Design review of a minibinder against a ChsH2 OB-fold domain

Target, a ChsH2 C-terminal OB-fold domain-containing protein from Actinomycetes: MTLIPIVRDEHSAPFFDGAAEGRLMLRYSPSSGEWSEPAALVCSVTQARDLEWRPAAGVGELVSWTVRPGRRGEDGRRAPDQVIGIVETAEGPWLTLRLVDAAGRGLAAGMAVRVDFVRPEGGEAMPVGRVSG

Starting binder, 70 residues: EELRFESETRDPATGRTYRFTVSVGPDGPFDLRPTAVDDDGDDDDLPDPSPEFLEEVRPHVRLFLRYLRQ

Predicted starting complex, target first:
Amino acid sequence: MTLIPIVRDEHSAPFFDGAAEGRLMLRYSPSSGEWSEPAALVCSVTQARDLEWRPAAGVGELVSWTVRPGRRGEDGRRAPDQVIGIVETAEGPWLTLRLVDAAGRGLAAGMAVRVDFVRPEGGEAMPVGRVSG
Amino acid sequence: EELRFESETRDPATGRTYRFTVSVGPDGPFDLRPTAVDDDGDDDDLPDPSPEFLEEVRPHVRLFLRYLRQ
């Protein structure tokens, strides 16, 4: 099961095209009115096969998170902790995102999250979460 | 080797937040236990998450495990 595409291909191209423009693209079923995660093949509620790519609002709430401790480098310094969060989007689907600037902060369920994008040199823009507060 | 971590998860149907202790073997199924928060505060309203919510949480815990094991 893949919630967010990690490699561009023909099926995921609209997700990455949207990301390059700073837009979160999700799957939408016109017959059901329900939204689904980017990797969905059918509507998660009705199993309808009429999914379309549509821009989402790019906002949601923090549902769950966990912390990956930073690794100790050869110089004895520890890298910053990485926070991974599950975000419930305003449209309903949950996304699993790295949360930027979240390490060492007090997190709580229900905090507002804005989906942003970061682009490594020579790579695709990838979604991240920014927690308000 | 066994991996253990904690996560907090919000039930969208009720708005309540549950803390889960997750324990997993290297390749095996994971055990998902809600943890009461009475010991940490006065506002513990978490006796049991619904079975429906638990089933929705399991795939998301698998995503955390995949992420953590990269």
């Amino acid at each position: 099961m893949t919630l967010i595409p990690i490699v561009r291909d023909e099926h995921s191209a609209p997700f990455f095209d949207g990301a390059a423009e700073g837009r979160l693209m999700l799957r939408y079923s016109p017959s059901s009115g329900e939204w689904s995660e980017p990797a969905a093949l059918v509507c998660s509620v009705t199993q309808a096969r009429d999914l379309e790519w549509r821009p989402a609002a790019g906002v949601g709430e923090l549902v769950s998170w966990t912390v990956r401790p930073g690794r100790r480098g050869e110089d004895g310094r520890r890298a910053p902790d990485q926070v991974i969060g599950i975000v419930e989007t305003a449209e309903g689907p949950w996304l699993t995102l790295r949360l930027v600037d979240a390490a060492g902060r007090g997190l709580a369920a229900g905090m507002a999250v804005r989906v942003d994008f970061v682009r490594p040199e020579g790579g695709e823009a990838m979604p991240v979460g920014r927690v308000s507060g | 080797e066994e991996l253990r971590f904690e996560s907090e998860t919000r039930d969208p149907a009720t708005g309540r937040t549950y803390r889960f202790t997750v324990s997993v073997g290297p390749d095996g199924p994971f055990d998902l236990r809600p943890t009461a928060v009475d010991d940490d505060g006065d506002d513990d309203d978490l006796p049991d998450p619904s079975p429906e919510f638990l089933e929705e949480v399991r795939p998301h815990v698998r995503l955390f495990l995949r992420y953590l094991r990269q």

The site lay along a target strand carrying S64, W65, T66 and R68, beside a largely hydrophobic patch formed by I84, G85, I86 and W94. The starting binder met the strand with E8 and T9 of its own first strand, and covered the patch with H60, F64 and Y67 of its helix. Every structure and binding outcome here was computed, and none was measured. Edits were made to the binder, each variant being built on and compared with the best design up to that point, called the working design.

1. V61I added a methylene group to a helix residue that had no consistent contact with the target. All told, the variant was predicted to bind more weakly, and it was set aside. It could not be placed reliably on the target, and the contacts did not explain the loss.

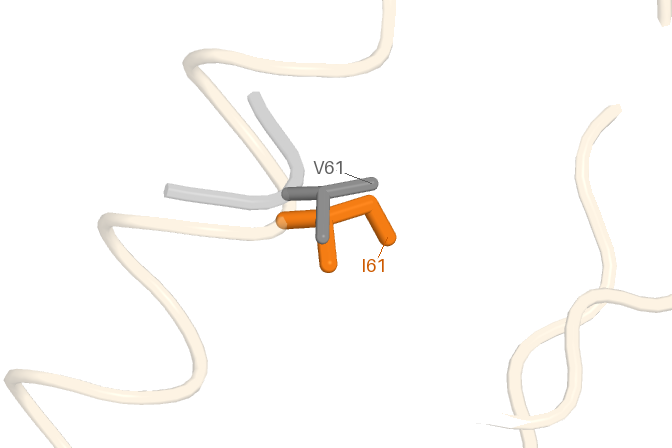
Close-up of V61I, with no target residue near enough to draw; in close-ups the old side chain is gray, the new one orange and target residues blue. Each close-up shows one of several predicted models, with close polar atoms joined by dashes; the text goes by what most predictions agree on, which may be fewer bonds.

2. E8G removed a first-strand side chain that had rested against target W65, at a position whose backbone hydrogen-bonded to target S64 and W65. Built into the working design, the edit tightened predicted binding and was kept. G8 now paired with the backbone of target V63, and binder L3 reached target T66. Losing the side chain probably let the strand settle differently along the target.

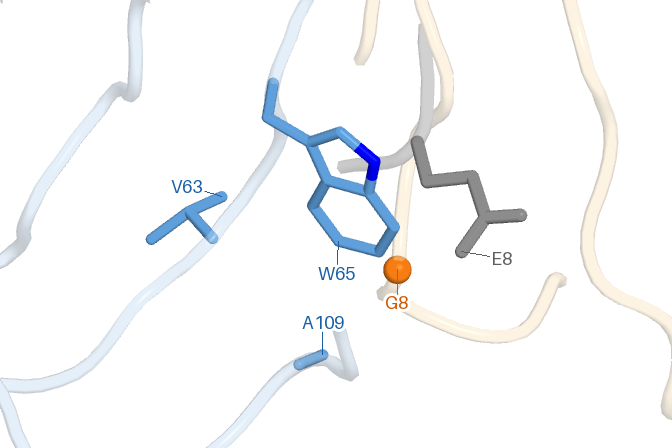
E8G with target V63, W65 and A109.

3. R4L and F5L changed two first-strand residues that met target T66, R4 through its backbone. With them came L68V, at a helix residue that grazed target R68 and I84, and Q70F, at the terminal residue lying against target T2. With these edits, predicted affinity fell sharply, and none was kept. No dependable bound arrangement emerged, so the loss could not be traced to any one edit.

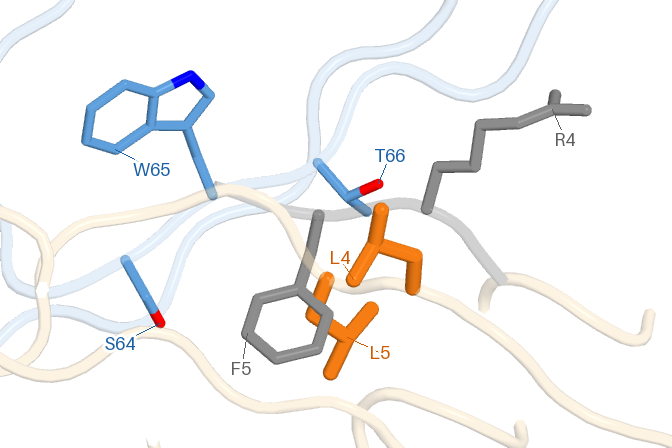
F5L and R4L with target S64, W65 and T66.

4. E6D shortened a first-strand residue that lay against target W65 and paired with its backbone. As I read it, this was a large loss for predicted binding, and E6 stayed. The variant had no convincing placement. Since the charge was unchanged, the likely causes were aspartate's shorter reach across the tryptophan and its poorer fit to a strand.

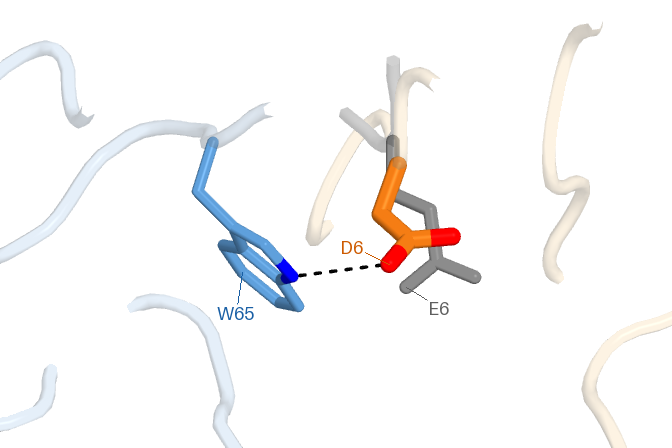
E6D with target W65.

5. F5L, E6I and S7H changed the first strand, and T17N the second. F5 had touched target T66, E6 had held target W65, S7 had brushed target V63 and S64, and T17 had no regular partner. The bottom line was improved predicted binding, and all four entered the working design. The binder shifted, pairing the backbones of I6 and G8 with target V67 and W65, respectively. L5 met target T66 and R68, I6 lay against target W65, and H7 hydrogen-bonded to target T66 and the W65 backbone. N17 reached the target loop, touching A108 and bonding to the A109 backbone. The new strand pairing plausibly helped, though no edit could be credited alone.

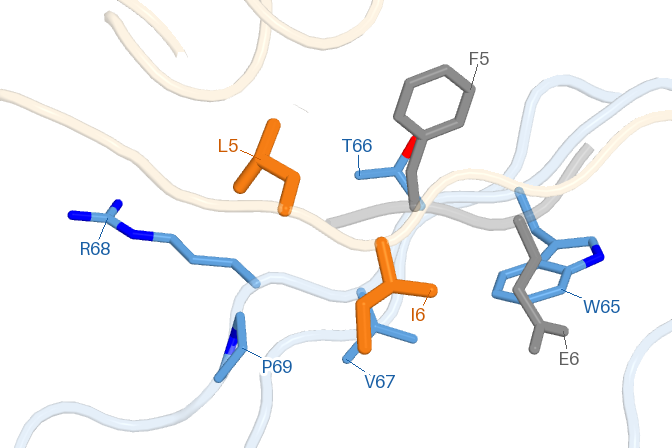
F5L and E6I with target W65 through P69, the old binder laid onto the new pose.

6. R10V replaced a first-strand arginine that formed a salt bridge with target E61 and bonded to the backbone of target A109. Y67R replaced a helix tyrosine lying against target I84 and T96. Taken together, the edits were predicted to weaken binding greatly, and they were dropped. No reliable complex was obtained. Removing the salt bridge, putting a charge beside the hydrophobic patch, or both could have been responsible.

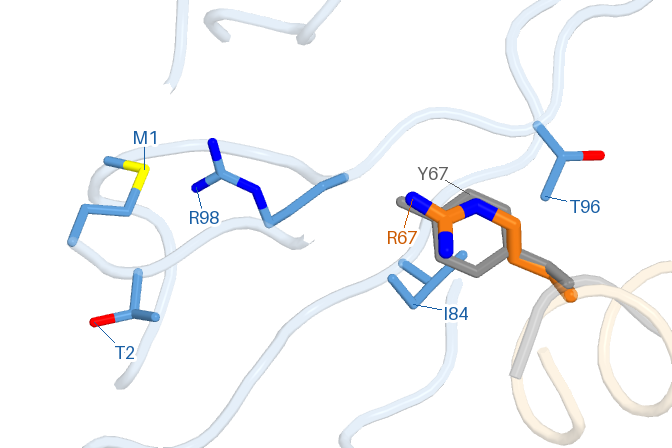
Y67R with target M1, T2, I84, T96 and R98.

7. G8W put a large ring on the first-strand glycine that paired with the backbone of target W65. Introduced into the working design, it loosened modelled binding severely, so G8 remained. W8 kept the backbone bond and touched target W65, but binder I6 lost its contact with that tryptophan, and binder T9 came away from target V63 and S64. The ring apparently gained its contact at its neighbours' expense.

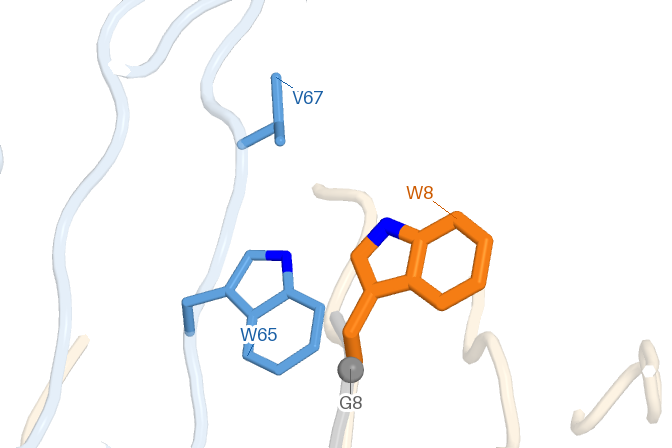
G8W with target W65 and V67.

8. T9S trimmed a first-strand residue that touched target S64 and bonded to the backbone of target V63, while Y67V trimmed the helix residue over target I84 and T96. With this pair, predicted affinity rose, and both were carried forward. S9 only skimmed its former partners, V67 kept target I84, and binder L63 gained contact with target L3. Smaller side chains may have let the binder seat better, but their effects were not separated.

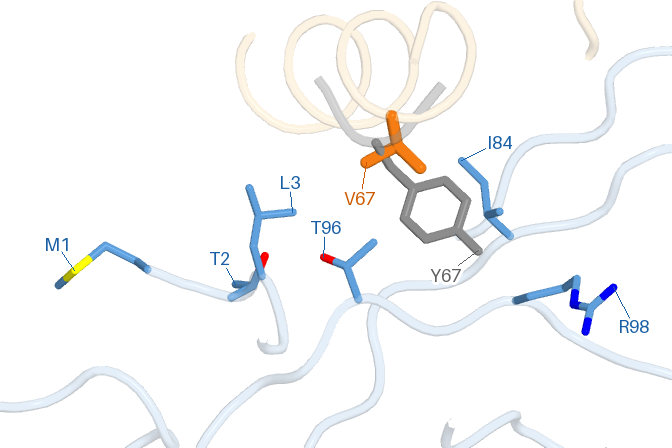
Y67V with target residues including L3, I84 and T96.

9. I6E and N17T restored starting residues where I6 had engaged target W65 and V67, and N17 target A108 and A109. They came with V24A, at a second-strand position without lasting target contact, and V67M, over target I84. To my eye the set was a loss for predicted binding, and it was not adopted. M67 added contacts with target T96 and R98, but E6 kept only its backbone bond and T17 made just glancing contact. Binder R10 also lost its salt bridge, binder R19 left target W65, and binder H60 lost a hydrogen bond to target S64. These losses seemed to outweigh the gains near the helix end.

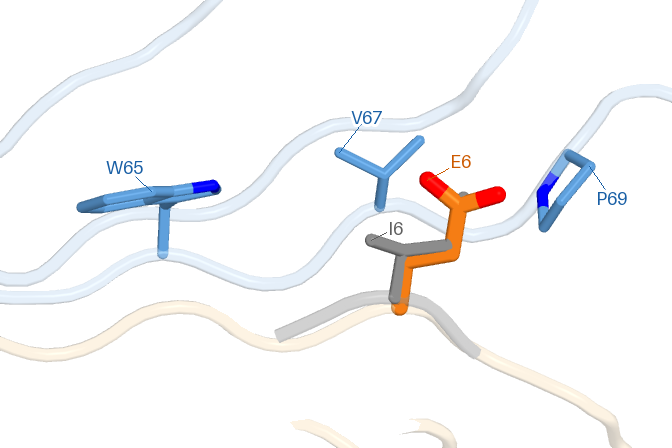
I6E with target W65, V67 and P69.

10. L5M, G8R, R10I and N17V changed four strand residues. L5 had touched target T66 and R68, G8 had paired with target W65, R10 had bridged to target E61, and N17 had held target A108 and A109. The net result was much poorer predicted binding, and the working design stood. The variant found no clear position on the target. Bulk at position 8 and lost polar groups at 10 and 17 were all plausible causes.

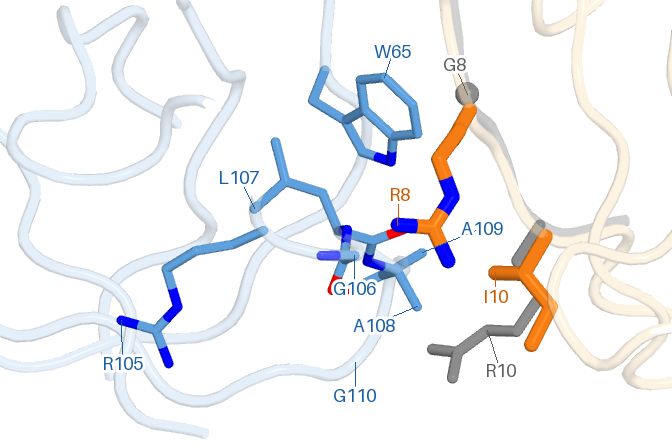
R10I and G8R with target W65 and R105 through G110, the variant laid onto the earlier design's pose.

11. E1W changed the binder's first residue, which grazed target R71, and R10L changed the partner of target E61. In the helix, F64L replaced a ring spanning target S64 to T66, I84 to I86 and T96, and L68Q replaced a leucine against target R68, Q82 and I84. Overall, the variant was predicted to bind far more weakly and was discarded. Its placement was uncertain. Shrinking the central F64 ring was one suspect, as was losing the salt bridge.

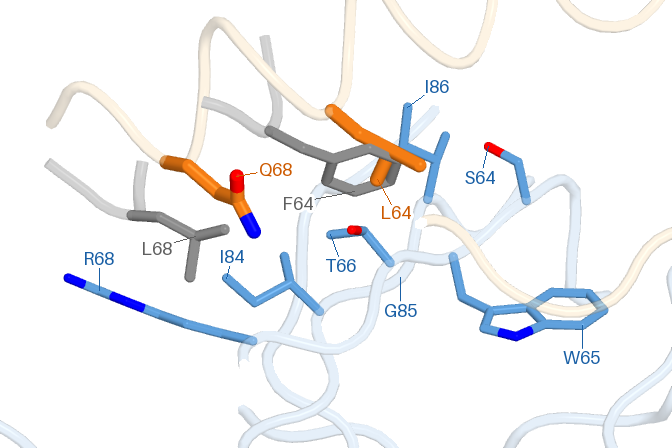
F64L and L68Q with target S64 through T66, R68 and I84 through I86.

12. S9Q lengthened a first-strand residue that lightly touched target V63 and S64. Made in the working design, this edit greatly loosened predicted binding, and serine was retained. No trustworthy pose was found. Because both threonine and serine had been accommodated, glutamine was probably too long for the space.

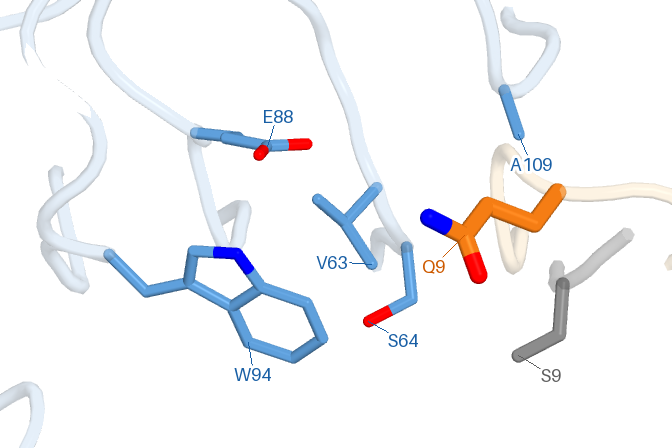
S9Q with target V63, S64, E88, W94 and A109, the variant laid onto the earlier design's pose.

13. E1D, R10Y, R19V and L68P came together. E1 had brushed target R71, R10 had met target E61 and A109, second-strand R19 had leaned on target W65, and L68 had covered target R68, Q82 and I84. So modified, the binder's computed affinity fell steeply, and the edits were left behind. There was no credible complex to inspect. Tyrosine could not replace the salt bridge and proline may have disrupted the helix end, but neither effect was isolated.

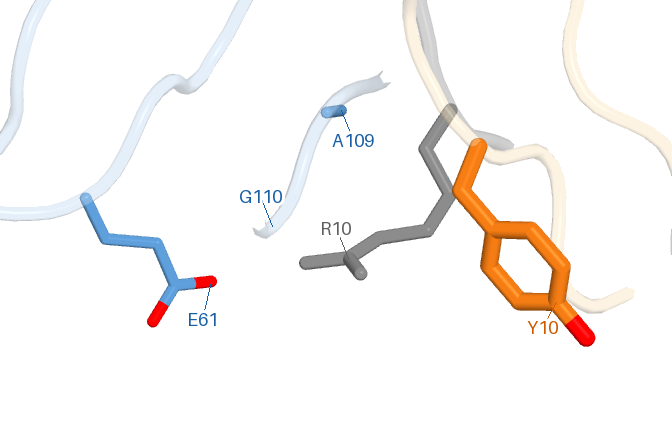
R10Y with target E61, A109 and G110, the variant laid onto the earlier design's pose.

14. H7Y replaced the first-strand histidine that hydrogen-bonded to target T66 and the W65 backbone. As I saw it, this was a gain for predicted binding, and it joined the working design. Y7 gave up those bonds and lay against target S64. Binder L5 left target T66, but the backbone of binder I6 gained a bond to it, and binder S9 closed in on target S64. The benefit may have come from a better fit of the strand as a whole.

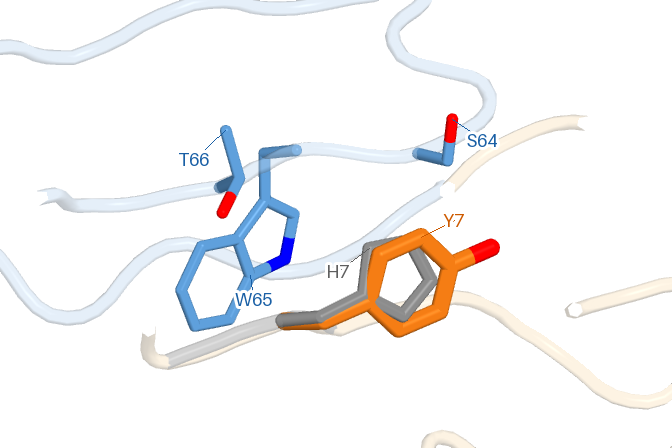
H7Y with target S64, W65 and T66.

15. S9Q was tried with Y7 in place and S9 now resting against target S64. The bottom line was far poorer predicted binding, and the edit was rejected. Q9 still touched target S64, but binder H60 lost both its hydrogen bond and its packing there, and binder N17 lost target A108. This suggested that the longer side chain crowded the spot where the binder's strand and helix converged.

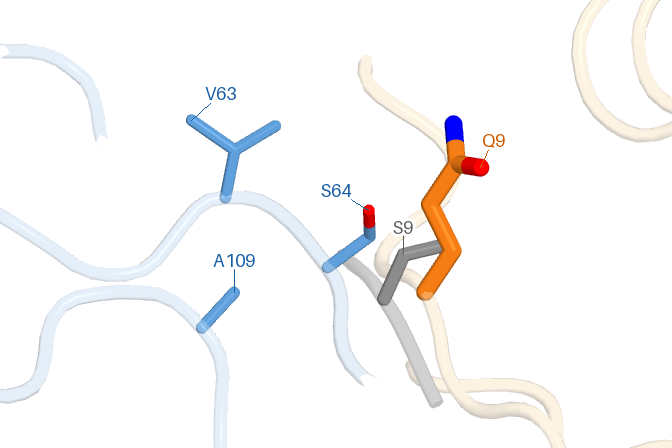
S9Q with target V63, S64 and A109.

16. L5W enlarged a first-strand residue lying against target R68. All told, the variant was expected to bind much more weakly, and L5 stayed. W5 kept that contact, and the backbone of binder L68 gained a bond to target R68. However, binder L3 lost target R68, and binder S9 and H60 no longer nestled against target S64. The bulky ring may have disturbed the seating well beyond its own position.

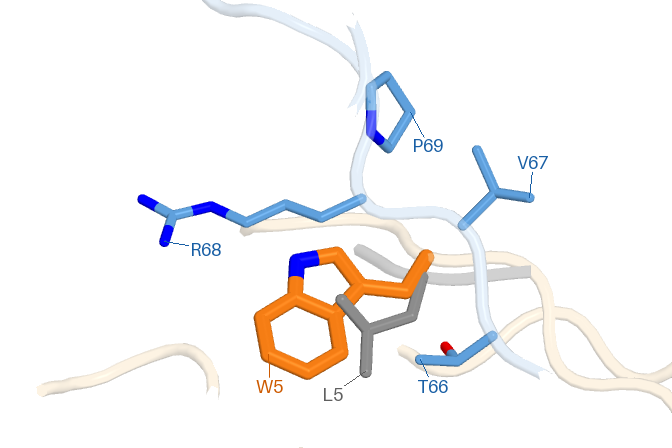
L5W with target T66, V67, R68 and P69.

17. V67S and L68F changed the helix end, where both residues touched target I84 and L68 also met target R68 and Q82. Engineered into the working design, the pair loosened predicted binding by a wide margin and was not kept. S67 only grazed target I84 and T96, while F68 added target T66. Binder H60 lost its packing against target S64, and binder L63 lost target L3. Weaker hydrophobic contact, a ring that nudged the helix, or both were possible reasons.

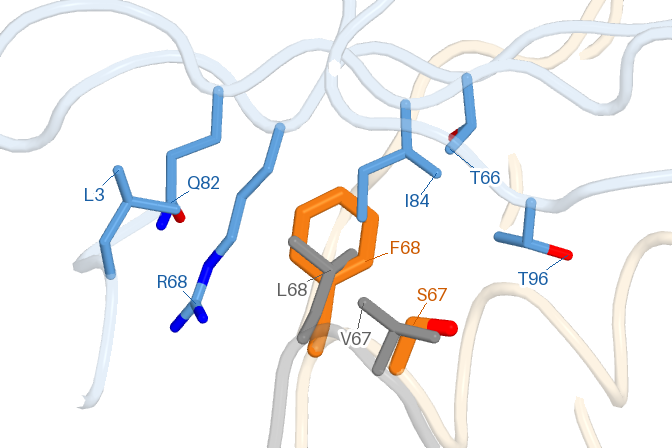
L68F and V67S with target L3, T66, R68, Q82, I84 and T96.

18. D48E lengthened an acidic loop residue that had no persistent target contact. With this edit, predicted affinity held about steady, and the working design was unchanged. E48 likewise found no regular partner, which probably explained why so conservative an edit mattered little.

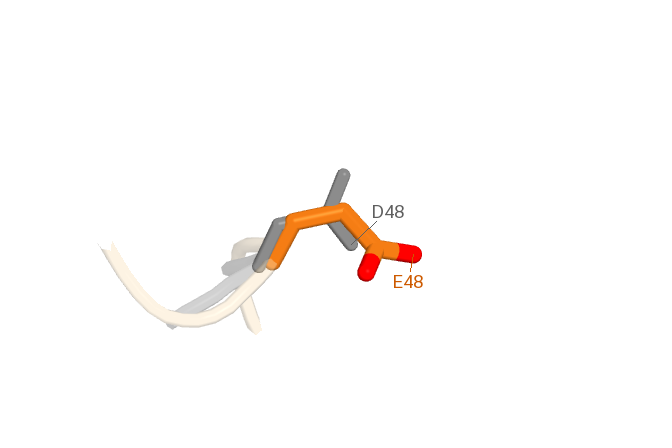
D48E, with no target residue near enough to draw.

The best design overall was variant 14, which carried F5L, E6I, S7Y, E8G, T9S, T17N and Y67V relative to the start. It was predicted to bind far better than the starting binder, and its interface was modelled with confidence.

Final sequence: EELRLIYGSRDPATGRNYRFTVSVGPDGPFDLRPTAVDDDGDDDDLPDPSPEFLEEVRPHVRLFLRVLRQ

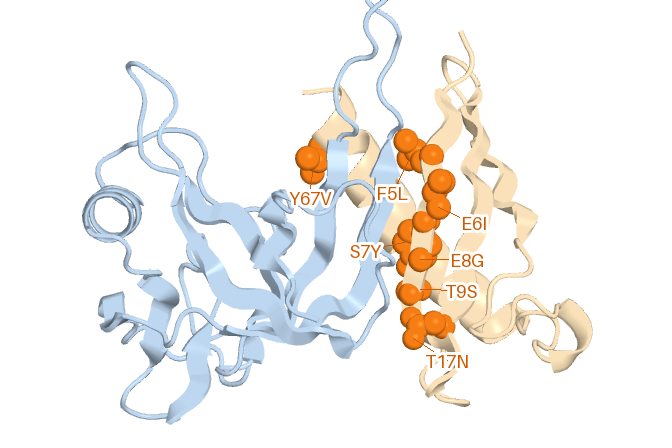
The whole final complex, with the target pale blue, the binder pale orange and side chains that differ from the start as orange spheres.

The predictions favored a binder strand paired with the backbone of target W65 and V67. Along it they preferred leucine over tryptophan at position 5, tyrosine over histidine at 7, glycine at 8 and a short side chain at 9. Isoleucine at 6 lay against target W65, as did binder R19. Polar contacts came from binder R10, bridging to target E61, and binder N17, bonding to the backbone of target A109; in the final model binder E1 also bridged to target R71. Support for I6, R10 and N17 came only from variants with several edits.

On the helix, the favored design covered the target's I84, I86 and W94 patch with histidine at 60, phenylalanine at 64 and aliphatic residues at 63, 67 and 68, though none of these positions was tested alone. The predictions argued most directly against aspartate at binder position 6, tryptophan at 5 or 8 and glutamine at 9, and less strongly against isoleucine at 61. They also disfavored every variant that removed R10, replaced L68 or made position 67 polar. Added bulk tended to fare badly when it cost the binder its existing contacts around target S64 and W65.